# Tuning a nanobody against the ATP synthase epsilon chain

An aspartate sits on a sheet of the ATP synthase epsilon chain, a negative charge right beside a patch of leucines and isoleucines. That mixed surface is the target for the nanobody followed here.

Target sequence: MKKSFKLEIVTPIKTFSFDNVTYAKCPGVNGYFGIMKNHTNSIINLTDGIISVKTDKDEIKFSCSYGIADINSDSSDDIEDKVLLLVENAQELEK

Starting nanobody: QLQLVESGGGLVQAGGSLRLSCTASGSTRIMGWFRQGPGKEREFVAVISIRGGITYYVDSVKGRFTISRDNAKNTLYLQMNSLKSEDTAVYYCAAIRSGASRSQLYWGKGTRVTVSS

The two are predicted to dock like this:
Amino acid sequence: MKKSFKLEIVTPIKTFSFDNVTYAKCPGVNGYFGIMKNHTNSIINLTDGIISVKTDKDEIKFSCSYGIADINSDSSDDIEDKVLLLVENAQELEK
Amino acid sequence: QLQLVESGGGLVQAGGSLRLSCTASGSTRIMGWFRQGPGKEREFVAVISIRGGITYYVDSVKGRFTISRDNAKNTLYLQMNSLKSEDTAVYYCAAIRSGASRSQLYWGKGTRVTVSS
């Protein structure tokens, strides 16, 4: 699928990694926003809320704290778009 | 392992300035500053991306603090102007290193900033 990207949720104690993300919905300070492949390189402030991560098979949700989204793929470590969500706390929600 | 060493903390009068530095032992994807005031939780201050110079600041420091980095020296800076007593905290350098499978968050030991009235 050419319309997928990598996403990581990074906390001080744990990192959650997803390879085939098609869409992510994040709680921005000015309202929820969406991330798709080819999103403009951005740093966006996150507020307490729910991160939703949609893959080609599944949708996984996390409660999260205040933090930032680093949306870009210009890292020398990767040939694909990679989104980092840096938060103090994140917990996977059931169901 | 990534090591982060902060410097530049100290005692300063309100309205004054300090410049914090943090040297990383290797390349990072994103670097930033967090702080912990007396009796408070650690809170975000500012971050900077490796490319494009994209920056973000918490509202309480906008216009007063400037984050920058020197990639040739693997060094992060925080210029703190117009300091207020509420800026009193231990300031921690933080960095994310992207690895082959996972990113990891690293912290420095912190440098103390005290702003007196």

Nothing here is measured: all structures and outcomes come from computational prediction. Residues are numbered sequentially along each chain, not by an antibody scheme.

At the start, the nanobody's R29, in the first binding loop (CDR1), forms a salt bridge with that aspartate, target D70. The binder's F44, V47 and Y56 gather around target I68, while its CDR3 loop stretches from target L86 to E8 and T15. Each round makes one or more swaps in the incumbent, the best design so far. Swaps are always in the nanobody, and the residues they contact are always the target's.

1. The first round combines R51H in CDR2 with G99N and S103N in CDR3. R51 has no steady partner, G99 grazes target K82, and S103 hydrogen bonds to target E8 and T15. Of the two designs, the better predicted binder is the incumbent. The variant cannot be placed reliably, so the cause is uncertain, though asparagine may fit poorly where the small serine makes its bonds.

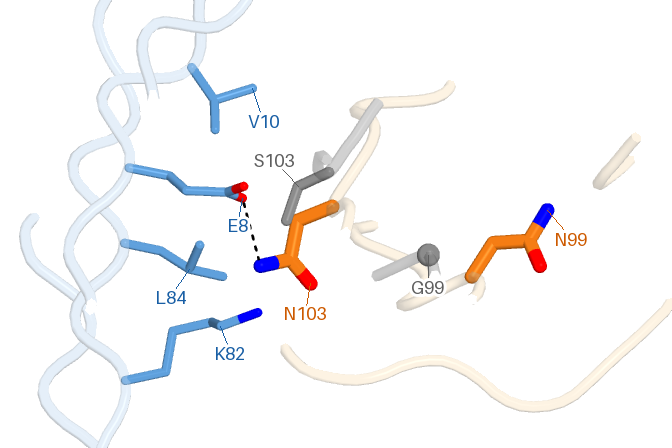
S103N and G99N near target E8, V10, K82 and L84, with old side chains in gray, new ones in orange and target residues in blue. Here and below, any dashes link polar atoms that lie close in one sampled model; the text counts only contacts that most of the models share.

2. S49G removes a CDR2 side chain that only brushes target I43. In the model, the swap appears roughly neutral, and the incumbent stays. The serine probably contributes little, although the variant's binding position is too uncertain to confirm that.

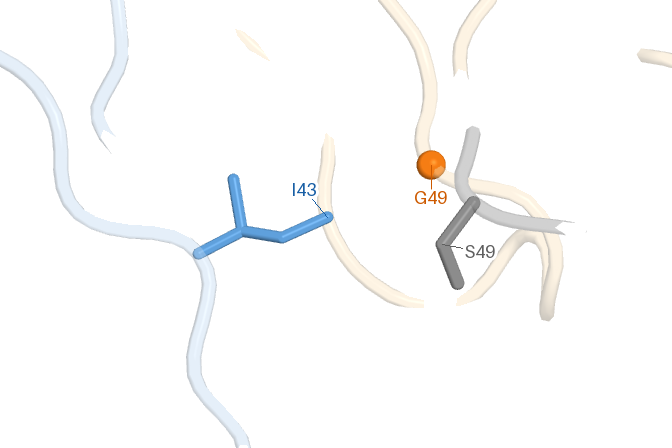
S49G beside target I43.

3. R51Y and R102I replace two arginines, the first without a steady partner and the second resting against target T15. Predicted engagement of the target intensifies, and the variant becomes the incumbent. Y51 just reaches target N72, and I102 skims E8 and T15. The nanobody also shifts, taking its F44 off target I68 and its I96 off target L86. These contacts do not explain the gain.

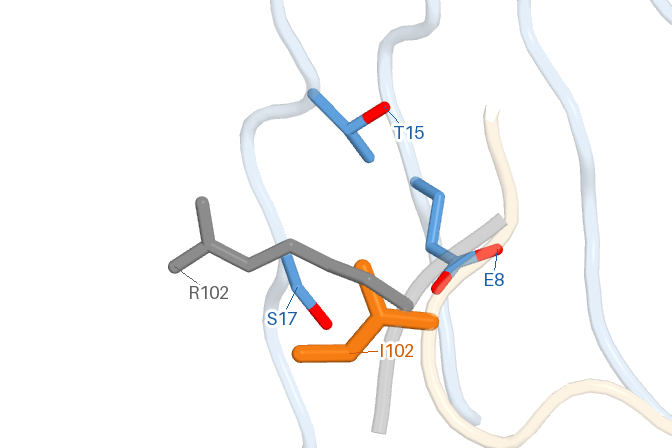
R102I with target E8, T15 and S17.

4. R29S and I30Y change neighbors in CDR1. R29 pairs with target D70, hydrogen bonds to the backbone of D70 and K82, and lies against L84, while I30 touches target I68 and D70. The incumbent is by far the better predicted binder. The variant has no dependable placement. Serine probably cannot span the arginine's network, and tyrosine may crowd the sheet, but the two effects cannot be separated.

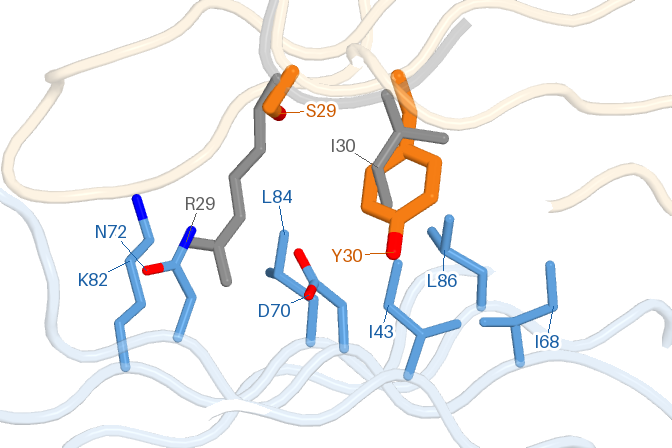
R29S and I30Y among target I68, D70, K82, L84 and L86.

5. L105W enlarges a CDR3 residue that sits against target P12 and L86. This swap appears to boost predicted binding and is carried forward. W105 keeps the contact with L86 but not P12, while binder F44 returns to target I68 and binder Y56 picks up target I43. As the only swap, tryptophan earns the credit, perhaps because its broad ring seats the nanobody better on the hydrophobic patch.

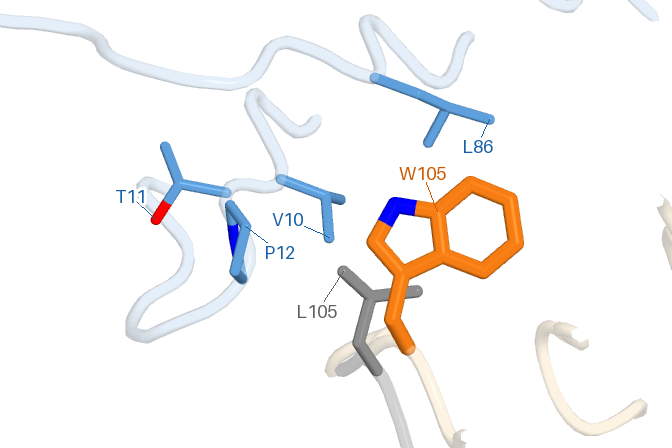
L105W with target V10, T11, P12 and L86.

6. I54V trims a CDR2 residue lying along target N41, S42 and I43, and I102L reshapes the side chain on target T15. Modelled engagement strengthens, so both swaps are kept. V54 now contacts only I43, and L102 stays on T15. Binder R29 gains a hydrogen bond to the backbone of target D70, while binder Y56 leaves I43. A subtle improvement in fit is plausible, though either swap could be responsible.

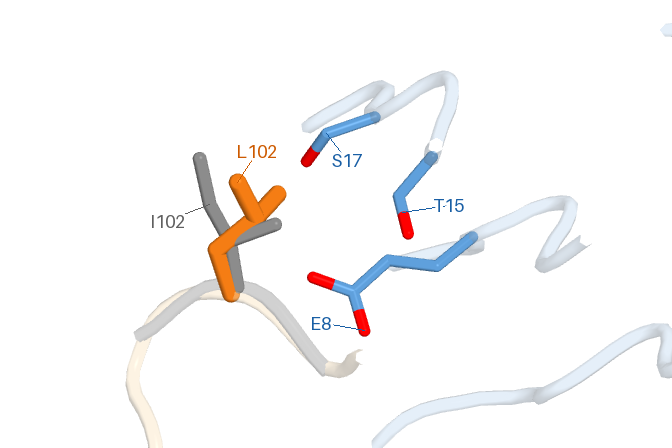
I102L near target E8, T15 and S17.

7. R29K comes with V54I. R29 now forms salt bridges with target D70 and E80, bonds to their backbones and that of K82, and leans on L84. V54 touches target I43. Between variant and incumbent, the prediction favors the incumbent. I54 still meets I43, but K29 keeps only the E80 bridge and sits near the positive target K82. Charge alone seems insufficient, since lysine lacks the flat, branched tip that lets arginine bond in several directions.

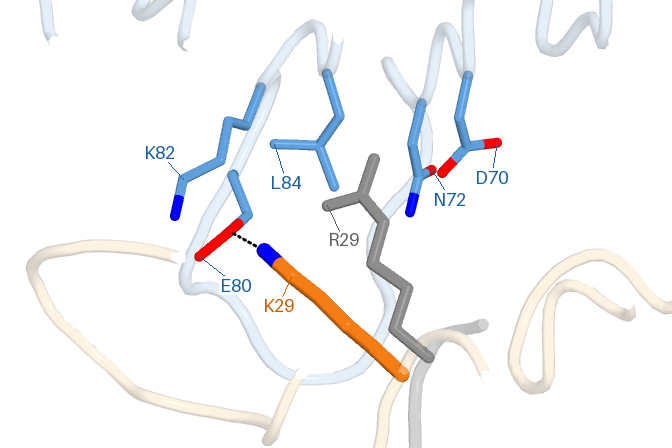
R29K with target D70, N72, E80, K82 and L84.

8. Y56Q and W105Y alter two aromatics: Y56, just past CDR2, covers target N45 and I68, and W105 covers target L86. The pair appears to compromise computed binding and is dropped. Q56 retains only N45, Y105 moves over to target V10, T11 and P12, and binder F44 adds target Y66. Reduced cover on I68 and L86 is a likely cost.

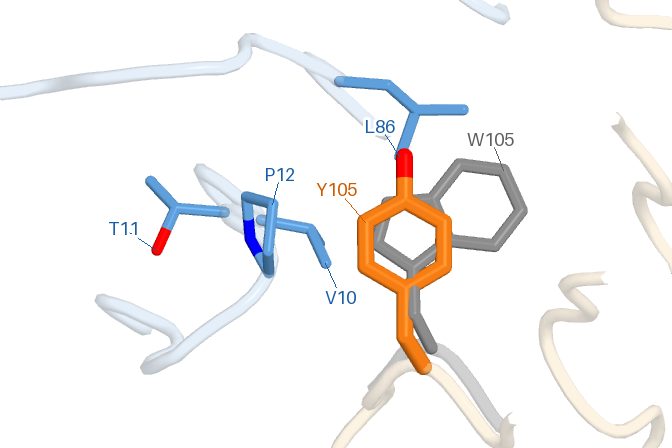
W105Y beside target V10, T11, P12 and L86.

9. This round makes I30E, G99I and L102G. I30 rests on target D70 and L86, the G99 backbone bonds to target E80, and L102 touches target T15. Predicted engagement wanes sharply, and the incumbent stands. E30 puts a negative charge beside D70, I99 has no steady partner, and G102 only grazes target E8 and S17. Binder R29 also loses its bonds to the target backbone at D70 and K82. Repulsion between the acids probably contributes, and new contacts from binder F44 and S98 do not seem to compensate.

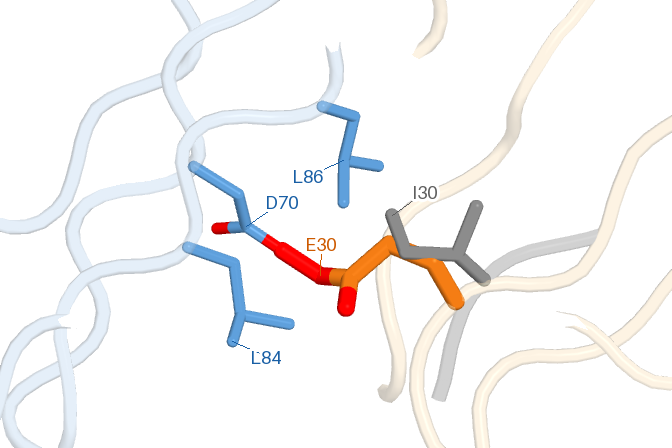
I30E next to target D70, L84 and L86.

10. S49R, Y51R and L102R bring in three arginines, the last two restoring starting residues. Beforehand, S49 brushes target I43, Y51 has no stable contact, and L102 lies on target T15. Of the two designs, the better predicted binder is the variant, which takes over as incumbent. R49 lies against I43 and forms a salt bridge with target D70. R51 bonds to target N72 and pairs with D77, R102 bonds to the T15 backbone, and binder F44 gains target L86 and V87. The positive charges probably complement the target's acids, though no swap is tested alone.

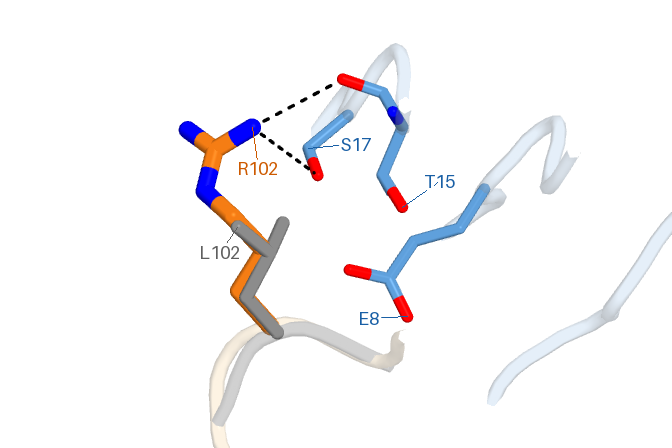
L102R with target E8, T15 and S17.

11. R29D, R49Y and G99L all change partners of the target's acids: R29 bridges to D70 and E80, R49 to D70, and the G99 backbone bonds to E80. The swaps appear to compromise modelled binding severely and are discarded. No trustworthy arrangement emerges for the variant. Removing two positive charges and adding a negative one beside those acids is a likely cause.

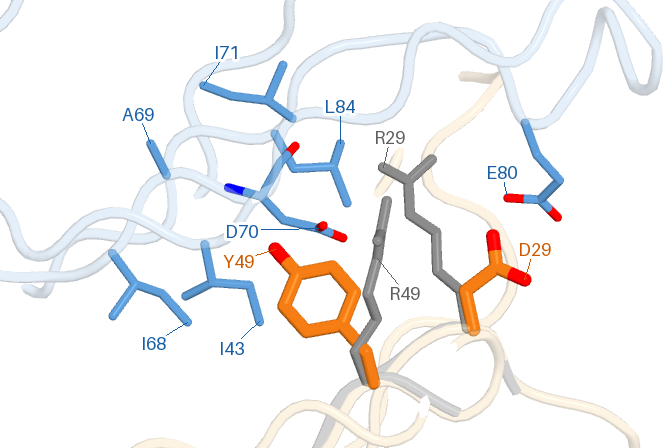
R29D and R49Y, overlaid on the incumbent's pose, near target I43, I68, D70, E80 and L84.

12. Next come V47I, G99D and R102K. Framework residue V47 touches target I68, G99 bonds to target E80, and R102 both rests on target T15 and bonds to its backbone. Computed engagement weakens, leaving the incumbent in place. I47 and K102 keep the packing, but the T15 bond disappears, D99 finds no steady partner, and binder R29 loses its bond to the E80 backbone. An aspartate may be unwelcome so near that glutamate.

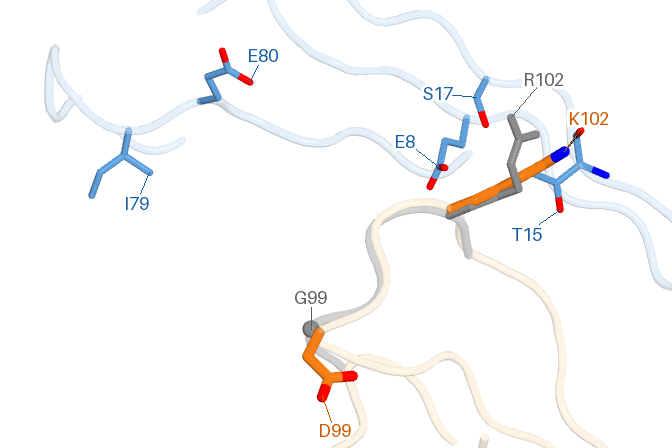
G99D and R102K with target E8, T15, S17, I79 and E80.

13. R29W and R102H put rings in place of two arginines, one tied to target D70, E80, K82 and L84, the other to target T15. The incumbent is the better predicted binder by a wide margin. W29 hydrogen bonds to D70 and touches target N72, while H102 stays on T15 and bonds to target S17. Binder I96 slips off L84. The missing salt bridges at position 29 probably outweigh the new contacts.

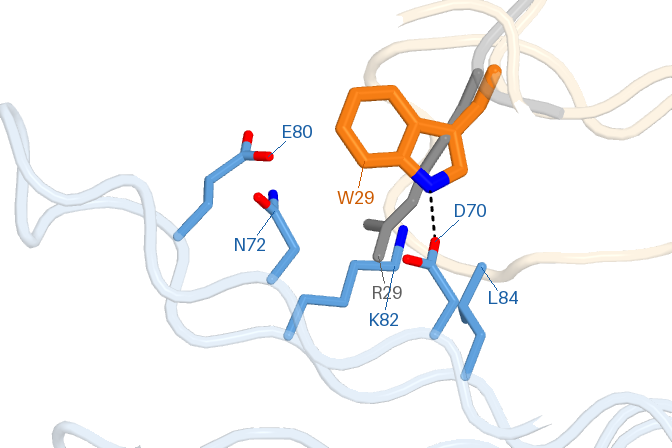
R29W among target D70, N72, E80, K82 and L84.

14. R29H changes the same partner of target D70 and E80, and S101I changes a CDR3 residue whose backbone bonds to target K6. In the model, the pair appears to impair binding and is not kept. H29 manages only a hydrogen bond to D70, and I101 gives up K6 for glancing contact with target E8 and K82. Histidine, shorter and mostly uncharged, seems unable to link the two acids.

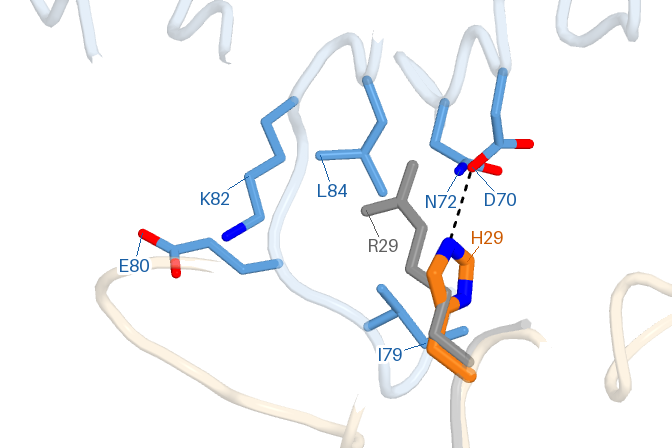
R29H near target D70, N72, E80, K82 and L84.

15. R49Y, S101D and S103I arrive together. R49 contacts target I43 and D70, S101 bonds to target K6, and S103 bonds to target E8, T15 and K82. Predicted engagement falls steeply, so the incumbent remains. The variant's position is unresolved, but tyrosine cannot form the D70 salt bridge and isoleucine lacks serine's hydroxyl. Either loss could matter.

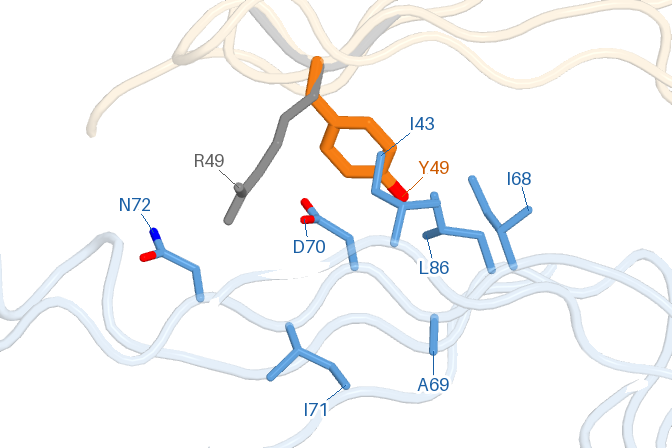
R49Y, overlaid on the incumbent's pose, with target I43, I68, D70, N72 and L86.

16. R29K returns, this time with R102V. The outgoing R29 links target D70, E80 and K82, and R102 bonds to the backbone of target T15. Of the two designs, the incumbent is expected to bind better. K29 again bridges only to E80 and sits near the like charge of K82. V102 touches T15 without bonding, and binder I30 and I96 lose their packing on the target's leucines. As in round 7, lysine looks like an incomplete substitute for arginine.

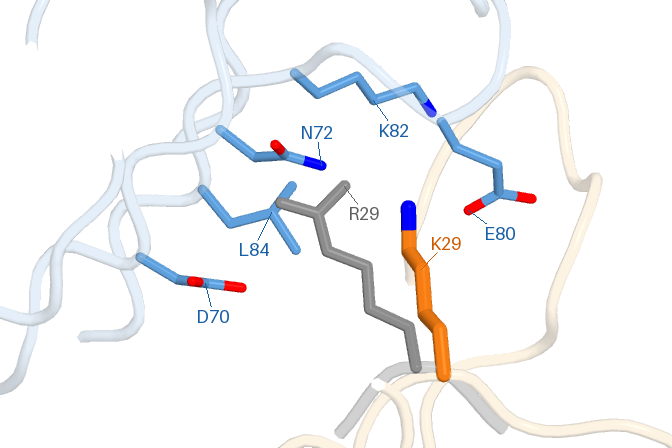
R29K beside target D70, N72, E80, K82 and L84.

17. S98D, S103L and Q104S all fall in CDR3. S98 lightly touches target E80 and Q104 skims target V10 and T15, whereas S103 hydrogen bonds to target E8, T15 and K82. The swaps appear to compromise predicted binding badly and are dropped. Without a reliable structure the reason is tentative: leucine cannot make serine's side-chain bonds, and D98 may repel E80.

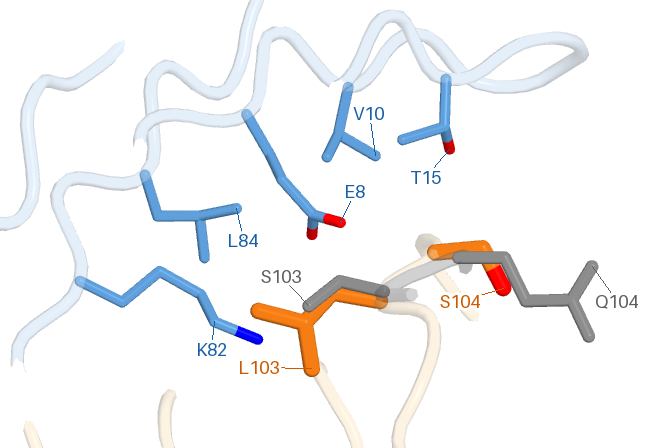
S103L and Q104S with target E8, V10, T15, K82 and L84.

The best design overall is the one from round 10. It differs from the start by S49R, I54V and L105W and is predicted to bind far better, with moderate confidence in the modelled interface.

Final nanobody: QLQLVESGGGLVQAGGSLRLSCTASGSTRIMGWFRQGPGKEREFVAVIRIRGGVTYYVDSVKGRFTISRDNAKNTLYLQMNSLKSEDTAVYYCAAIRSGASRSQWYWGKGTRVTVSS

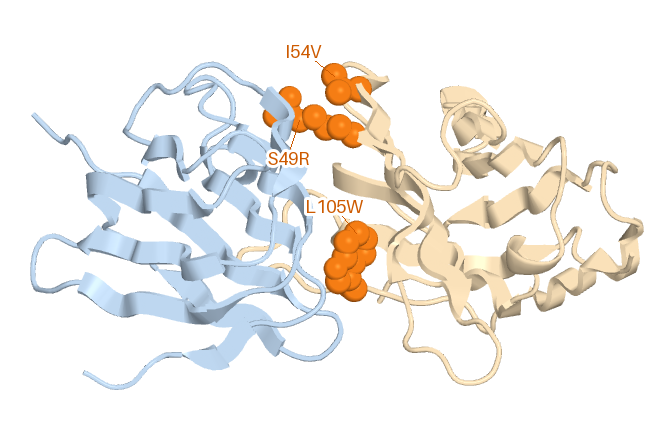
The whole final complex, with the target in pale blue, the nanobody in pale orange and side chains that differ from the start as orange spheres.

Against this target, the predictions favor arginines facing the acids. Binder R29 links target D70 and E80, R49 also pairs with D70, and R51 reaches target N72 and D77. Every variant lacking R29 ranks lower, including those with lysine, although each carries other swaps too.

They also favor hydrophobic cover for the sheet. Binder I30, F44, I96 and W105 surround target L86, binder V47 and Y56 cover target I68, and binder V54 sits on target I43. Tryptophan at 105 is the only gain traced to a single swap. Along CDR3, the preferred design keeps small residues at G99, S101 and S103, which hydrogen bond to target E80, K6 and E8 respectively. Binder position 102 seems more tolerant, with arginine adding a bond to target T15.

The changes to avoid, on these predictions, are acids at binder positions 29, 30, 98 or 99 near target D70 and E80, rings in place of R29 or R49, and larger side chains at 99, 101 or 103. All were tried in combination, so their individual costs remain inferred.